User: The target is a DUF4286 family protein from Actinomycetes, possibly a single domain of it: MTTVRKNAILVVSIEVDPVDAEELHRWYDEEHGPERLAMPGFVSLRRFRAHDNPNRFLALYELEYPEAATSPEYMSQVQSQWARDVMAKWKQWDRNVWIELTSNDR

The starting binder is a nanobody: QVQLQESGGGLVQAGGSLRLSCTVSGRINRGAPMGWFRQAAGKGREFVAAMALISGVTYHTDSVKGRFTISKDSAKNTMYLQMNSLKPEDTAVYYCAHARGPFIETRPEDYVNWGQGTQVTVSS

Backbone model:
């Protein structure tokens, strides 16, 4: 059986209180980003701050296939105490996997 | 205003089956898993199984693997625990819970919304 891989992204949107933003960034830079990029199918990570809300952030991962971010391995990964502390401060968050529909050149 | 309500508990003989239900009222972040825990008399809450609601990925503790199956009916906002081949050791109050973050966790402290529990008693 031959499976065609599909370009996909994982998008995580997170809002925190202002006092918690620096820890969120350090956690991403020092632990979470490297940890995810070491997993199968994770290609890259780009992080963004919302233009209209300085306390809302976005992590965008390029994936080789959507199952990289929905697999048992991904979903069952043991979280460090730091990860639990950081995620406990999330005021609002969403996590979605998106599959590429089109790719247009200029 | 999230409320979780378990049902389906009862008395059953060893070898029997029960299906527990957990109905969710109010809004939950569907990006976070839901799970089942149990608490035997005099003990702490112990992880049984969990499900990532969007992907459908499940995880079961070893002692129930092959006997218990977690599932959901999204149209009814209900999660189930099908319990087969029940043993006296399965006797406990069973709780459903909703995780704080996006990952499947096995520690009770990582869950933020809890039902009131339903008693399951397995007689020998």
């Amino acid at each position: 059986m031959t499976t065609v891989r599909k370009n996909a992204i994982l998008v995580v949107s997170i809002e925190v209180d202002p006092v918690d933003a620096e820890e969120l960034h350090r956690w991403y830079d020092e632990e979470h980003g490297p940890e995810r990029l070491a997993m199968p199918g994770f290609v890259s990570l780009r992080r963004f701050r919302a233009h209209d809300n300085p306390n809302r952030f976005l992590a965008l991962y390029e994936l080789e296939y959507p199952e990289a971010a929905t697999s048992p391995e991904y979903m069952s990964q043991v979280q460090s105490q730091w990860a639990r502390d950081v995620m406990a401060k999330w005021k609002q968050w969403d996590r979605n996997v998106w599959i590429e529909l089109t790719s247009n050149d200029r | 205003q999230v409320q979780l309500q378990e049902s389906g508990g009862g008395l059953v003989q060893a070898g029997g089956s029960l299906r527990l239900s957990c109905t969710v009222s109010g809004r939950i972040n569907r990006g976070a898993p839901m799970g089942w825990f149990r608490q035997a008399a005099g003990k702490g809450r112990e992880f049984v199984a969990a499900m990532a609601l969007i992907s459908g990925v499940t995880y079961h503790t070893d002692s129930v693997k092959g006997r218990f199956t977690i599932s959901k009916d999204s149209a009814k906002n209900t999660m189930y625990l099908q319990m087969n081949s029940l043993k006296p050791e399965d006797t406990a109050v069973y709780y459903c819970a909703h995780a704080r973050g996006p990952f499947i966790e096995t520690r009770p402290e990582d869950y933020v919304n809890w039902g009131q529990g339903t008693q399951v008693t397995v007689s020998s």

Where does it sit?

Expert: The target's site includes helical residues such as R36, M75, R84 and M87, neighbouring loops, and the strand from W93 to N96. Numbering is sequential along each chain, without an antibody scheme. All structures and binding outcomes here are computed, and none is measured. Each mutant is compared with the parent sequence, the best design so far, and replaces it only by improving on it.

User: The binder's N29, in CDR1, touches the target's W93 and hydrogen-bonds to its backbone. Does N29R make the binder stick better?

Expert: No, predicted binding is worse, and no reliable pose emerges. Arginine may be too long to reproduce that bond.

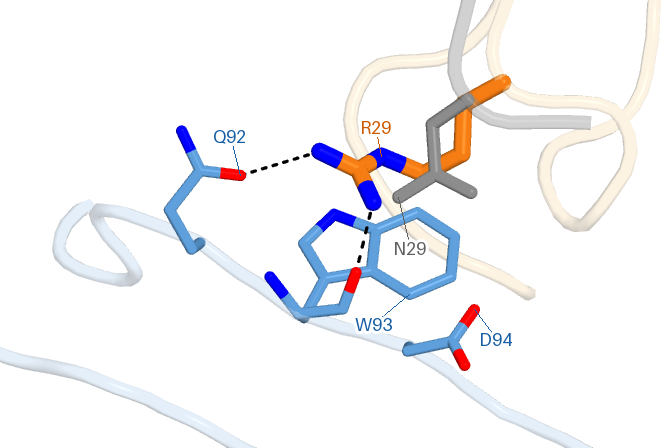
N29R near the target's Q92, W93 and D94, with the old side chain gray, the new one orange and target residues blue. In every panel, a dashed line is a polar contact in that particular model; only those that persist from model to model count as bonds in the text.

User: In CDR3, R100 rests against the target's A88. Does R100E cost us anything?

Expert: Yes, binding is predicted to drop, and the placement becomes uncertain. The shorter, acidic side chain may lose the reach to A88.

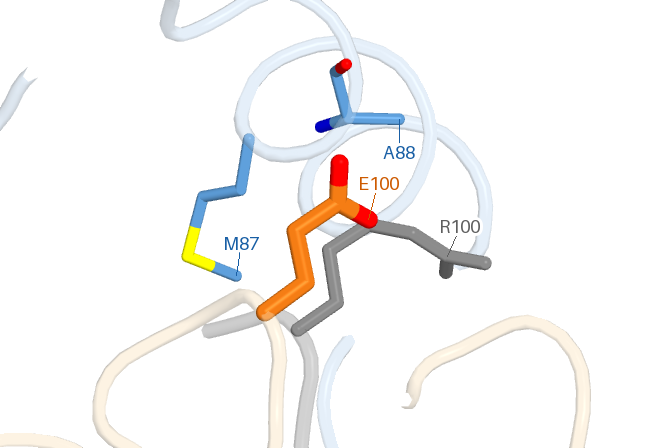
R100E near the target's M87 and A88.

User: CDR3's F103 nestles among the target's H32, R36, Y74, Q79 and M87. How does F103W affect the bound state?

Expert: Its modelled stability is about unaltered. Tryptophan keeps those neighbours and adds M75, while the binder's P102 loses M87. The pocket seems to accept a larger ring without rewarding it.

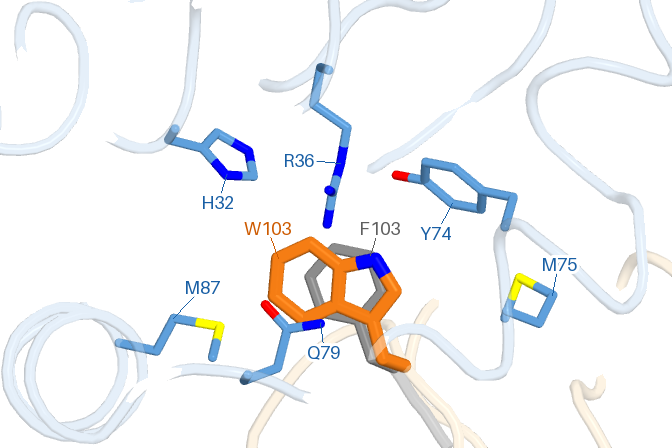
F103W among the target's H32, R36, Y74, M75, Q79 and M87.

User: S55, in CDR2, touches the target's T70. Does S55R hurt?

Expert: Yes, it hurts predicted binding and leaves no trustworthy pose. There may be too little room for a long, charged side chain.

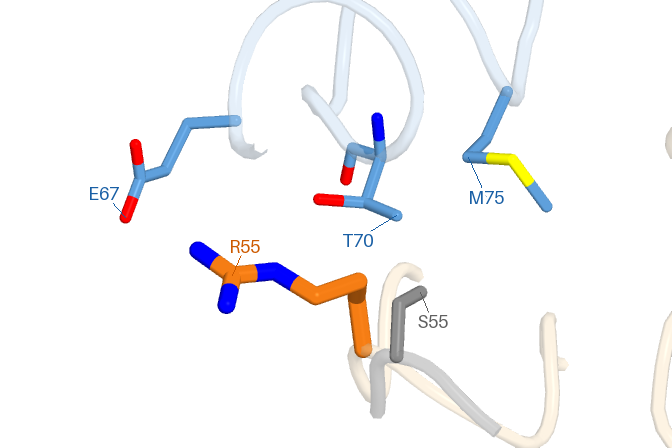
S55R near the target's E67, T70 and M75.

User: Is F103A, at the ring that contacts the target's Y74 and its neighbours, stronger or weaker than the parent sequence?

Expert: Weaker, by prediction, with no dependable docking. A methyl group probably leaves empty the pocket that either aromatic ring fills.

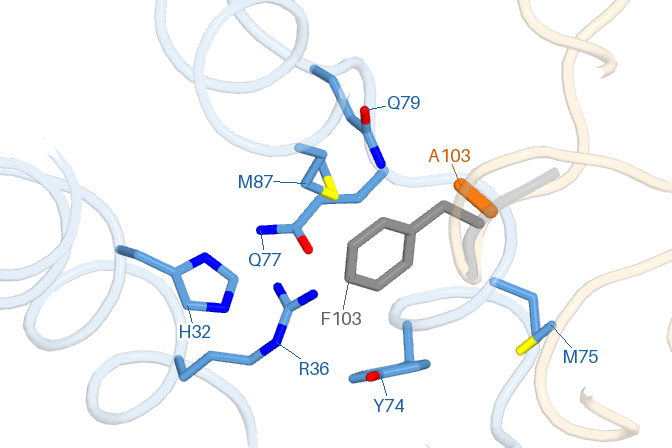
F103A amid the target's H32, R36, Y74, M75, Q77, Q79 and M87.

User: Does N29I, replacing the amide that bonds to the target's W93, improve binding?

Expert: No, computed binding worsens and the pose is unresolved. Isoleucine is close to asparagine in size, but its side chain cannot hydrogen-bond.

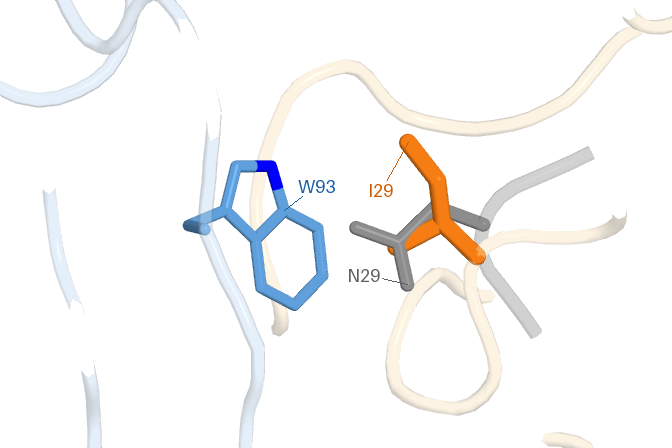
N29I beside the target's W93.

User: CDR3's G101 only grazes the target's W93. Is there a cost to G101P?

Expert: Yes, predicted binding falls, with no clear placement. The loop may need a backbone shape or tight clearance that only glycine allows.

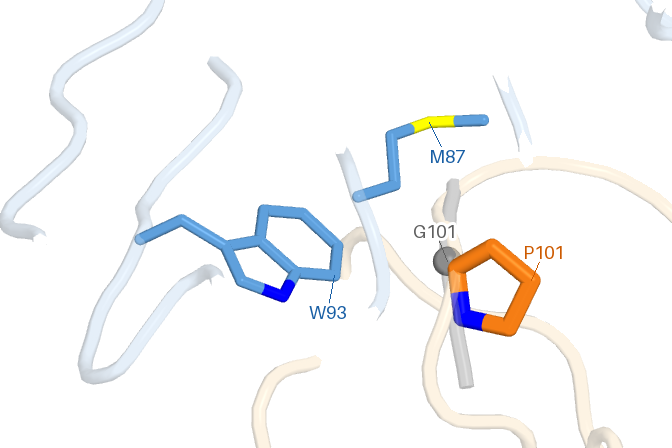
G101P near the target's M87 and W93.

User: What does R100S, shortening the side chain against the target's A88, do to the bound state?

Expert: It is predicted to be destabilised, and no convincing complex forms. Since neutral serine and acidic glutamate both fare worse, arginine's length or positive charge probably matters.

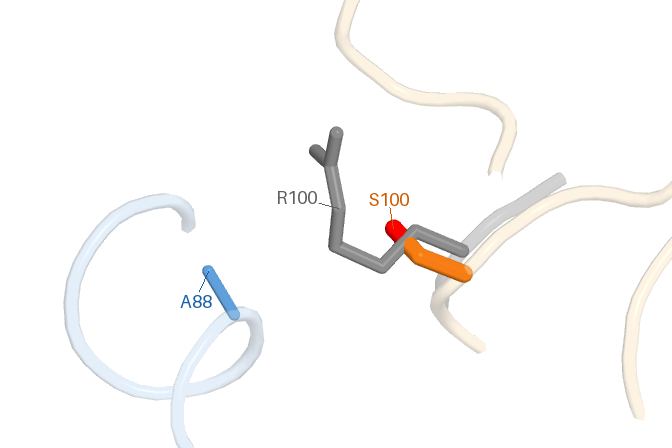
R100S beside the target's A88.

User: Does N29F, at the asparagine bonded to the target's W93, hurt?

Expert: Yes, modelled binding suffers and the pose is again uncertain. Charged, aliphatic and aromatic replacements all lose, which suggests the small amide and its hydrogen bond are needed.

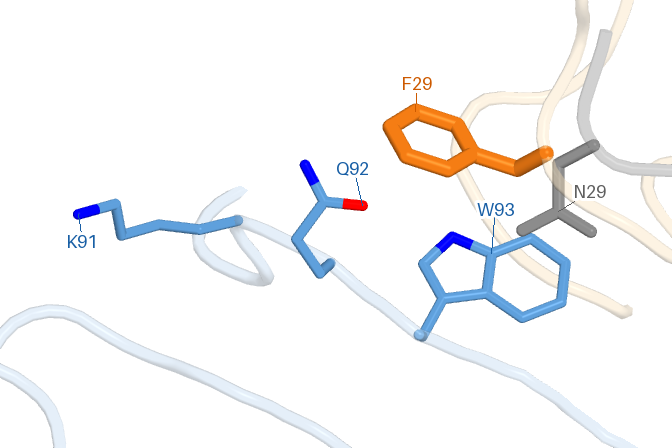
N29F near the target's K91, Q92 and W93.

User: G31, in CDR1, just brushes the target's W93. Is G31D stronger or weaker?

Expert: Stronger, by prediction, so it joins the parent sequence. Aspartate lies against W93 and R95 and hydrogen-bonds to the R95 backbone, probably giving CDR1 a further hold on the strand.

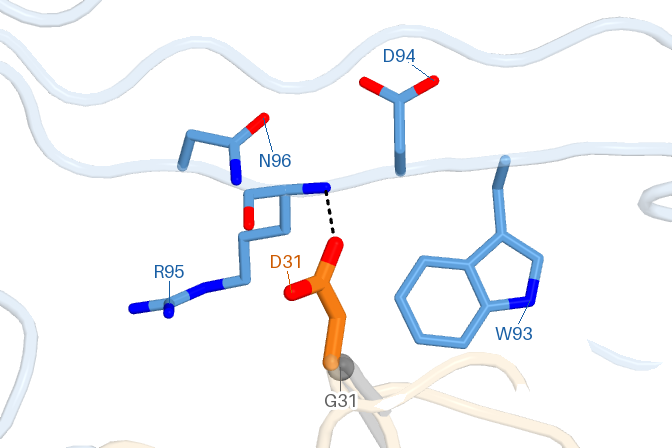
G31D along the target's W93, D94, R95 and N96.

User: Y59, in the CDR2 region, has no consistent target contact. Does Y59R make the binder stick better?

Expert: Yes, predicted binding improves, and the swap is kept. Arginine just reaches the target's S76. Its length may help, though so light a touch hardly explains the gain.

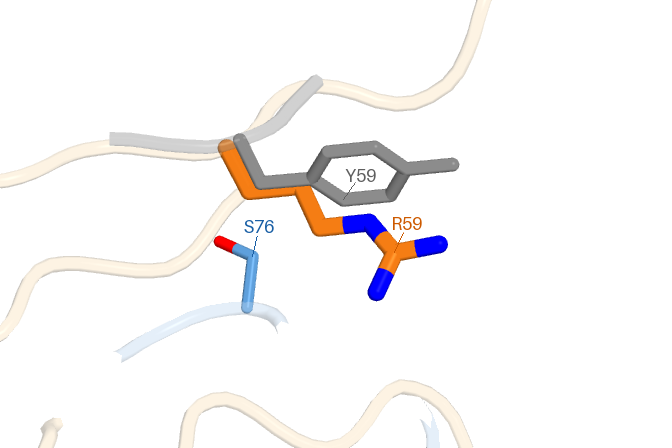
Y59R beside the target's S76.

User: In this parent sequence, CDR2's A52 only skims the target's M75. Does A52L cost anything?

Expert: No, it gains predicted binding and is carried forward. Leucine settles against M75, and the binder's R59 now hydrogen-bonds to the S76 backbone. The binder loses packing between V57 and M75, D31 and R95, and F103 and R36, but a snugger hydrophobic fit at the methionine plausibly outweighs that.

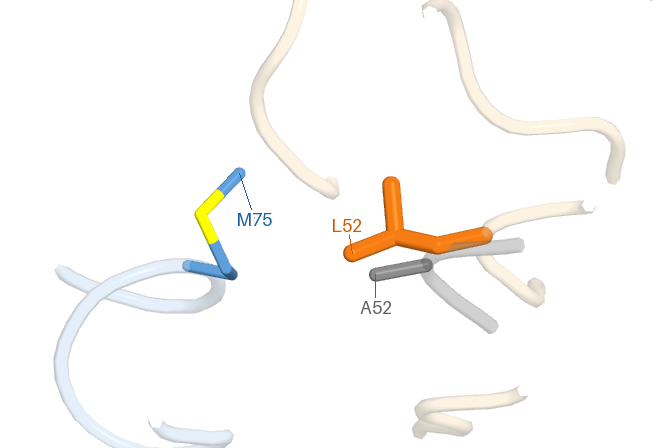
A52L beside the target's M75.

User: CDR3's E105 lightly touches the target's Q79, R84 and M87. How does E105V affect the bound state?

Expert: It is strongly destabilised in the prediction, with no credible pose. Such faint contacts don't explain the drop; valine's branching next to the backbone may distort the loop.

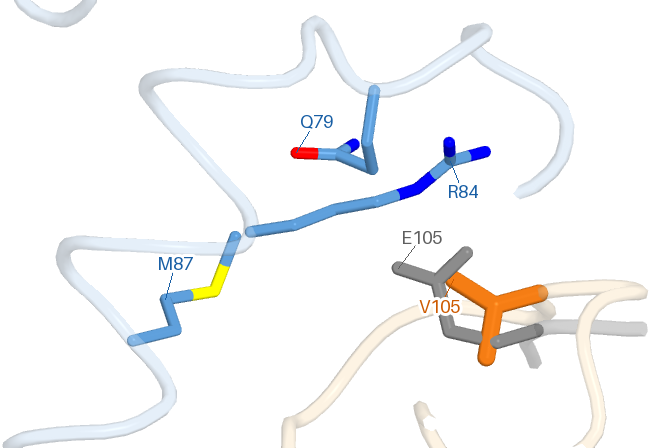
E105V near the target's Q79, R84 and M87.

User: R107, in CDR3, lies against the target's R84 despite their shared charge. Does R107K hurt?

Expert: No, computed binding is essentially unchanged, so arginine stays. Lysine, also long and positive, keeps both the contact and the charge pairing.

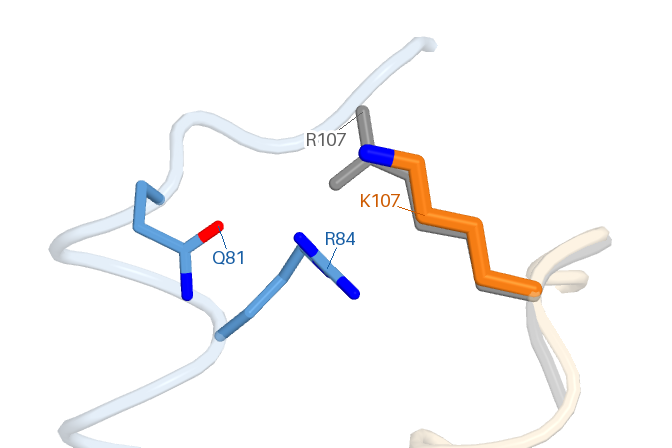
R107K near the target's Q81 and R84.

User: Is R107H, at that same contact with R84, stronger or weaker?

Expert: Weaker, as modelled. Histidine still touches R84 without the like charge, and the binder's F103 and E105 gain packing with R36 and Q79, respectively. The contacts don't account for the loss. Perhaps a long, positive side chain supports the binder's own acidic loop.

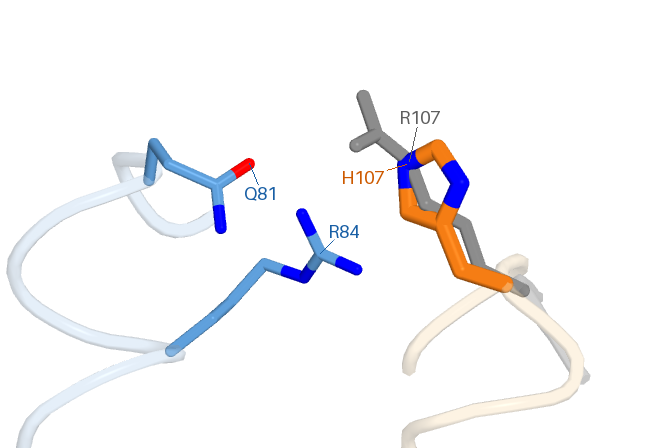
R107H near the target's Q81 and R84.

User: Does G101A, at the glycine grazing the target's W93, improve binding?

Expert: No, predicted binding is far worse, without a reliable pose. Even a methyl group seems too much, which, with the proline result, points to a tight space or a glycine-specific turn.

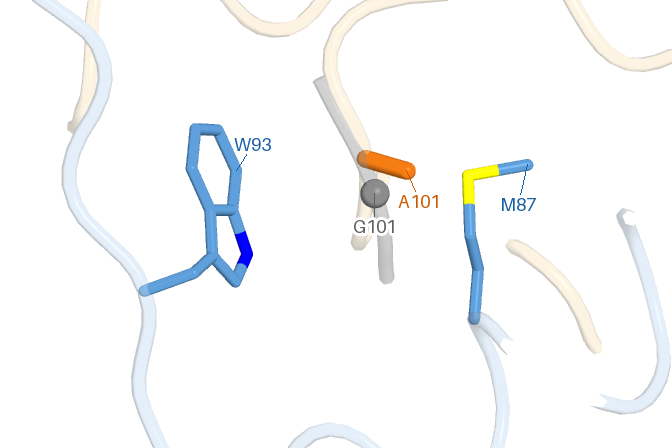
G101A near the target's M87 and W93.

User: CDR3's I104 forms a backbone-to-backbone hydrogen bond with the target's M75. Is there a cost to I104L?

Expert: No, predicted binding rises, and this becomes the parent sequence. Leucine keeps the bond and also presses against M75, probably because branching farther from the backbone fits better there.

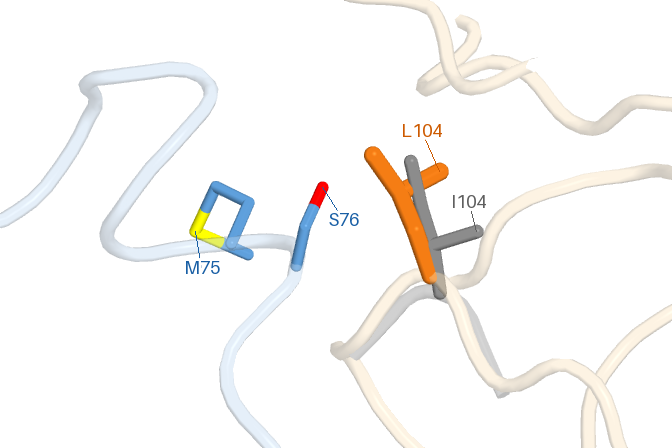
I104L beside the target's M75 and S76.

User: E105 now brushes the target's Q79 and R84. What does E105F do to the bound state?

Expert: The prediction leaves it about unaltered, so glutamate stays. Phenylalanine rests on Q79 and M87 while the binder's P102 loses M87, possibly an even trade. The acid appears dispensable, so valine's problem is more likely its shape.

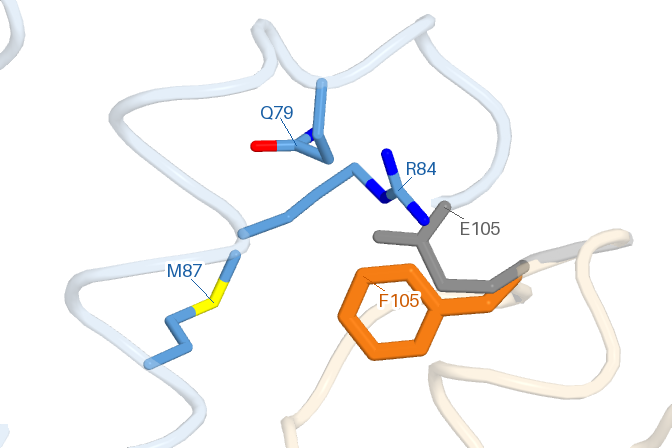
E105F near the target's Q79, R84 and M87.

User: Which design comes out best overall?

Expert: The one carrying G31D, A52L, Y59R and I104L: QVQLQESGGGLVQAGGSLRLSCTVSGRINRDAPMGWFRQAAGKGREFVAAMLLISGVTRHTDSVKGRFTISKDSAKNTMYLQMNSLKPEDTAVYYCAHARGPFLETRPEDYVNWGQGTQVTVSS

It is predicted to bind far better than the starting nanobody, with a confidently modelled interface.

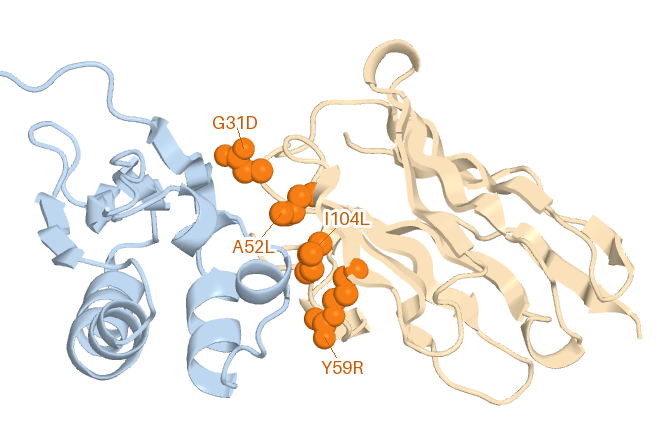
The final complex, with the target pale blue, the binder pale orange and the side chains that differ from the start as orange spheres.

User: What does this target want from a binder?

Expert: The predictions favor polar groups along the target's exposed strand: the binder's N29 bonds to the W93 backbone and D31 to the R95 backbone, while A32 and P102 lie against W93. Around the target's M75, they favor leucines at binder positions 52 and 104, with R59 reaching the neighbouring S76 backbone.

In CDR3, they favor arginine at 100, glycine at 101 and an aromatic ring at 103 for the pocket lined by Y74, M75, Q79 and M87. Position 107 prefers arginine or lysine, even beside the target's R84, which forms salt bridges with the binder's E109 and D110.

The swaps to avoid, by these predictions, are those that replace N29, R100 or G101, strip the ring from 103, or put arginine at 55, valine at 105 or histidine at 107.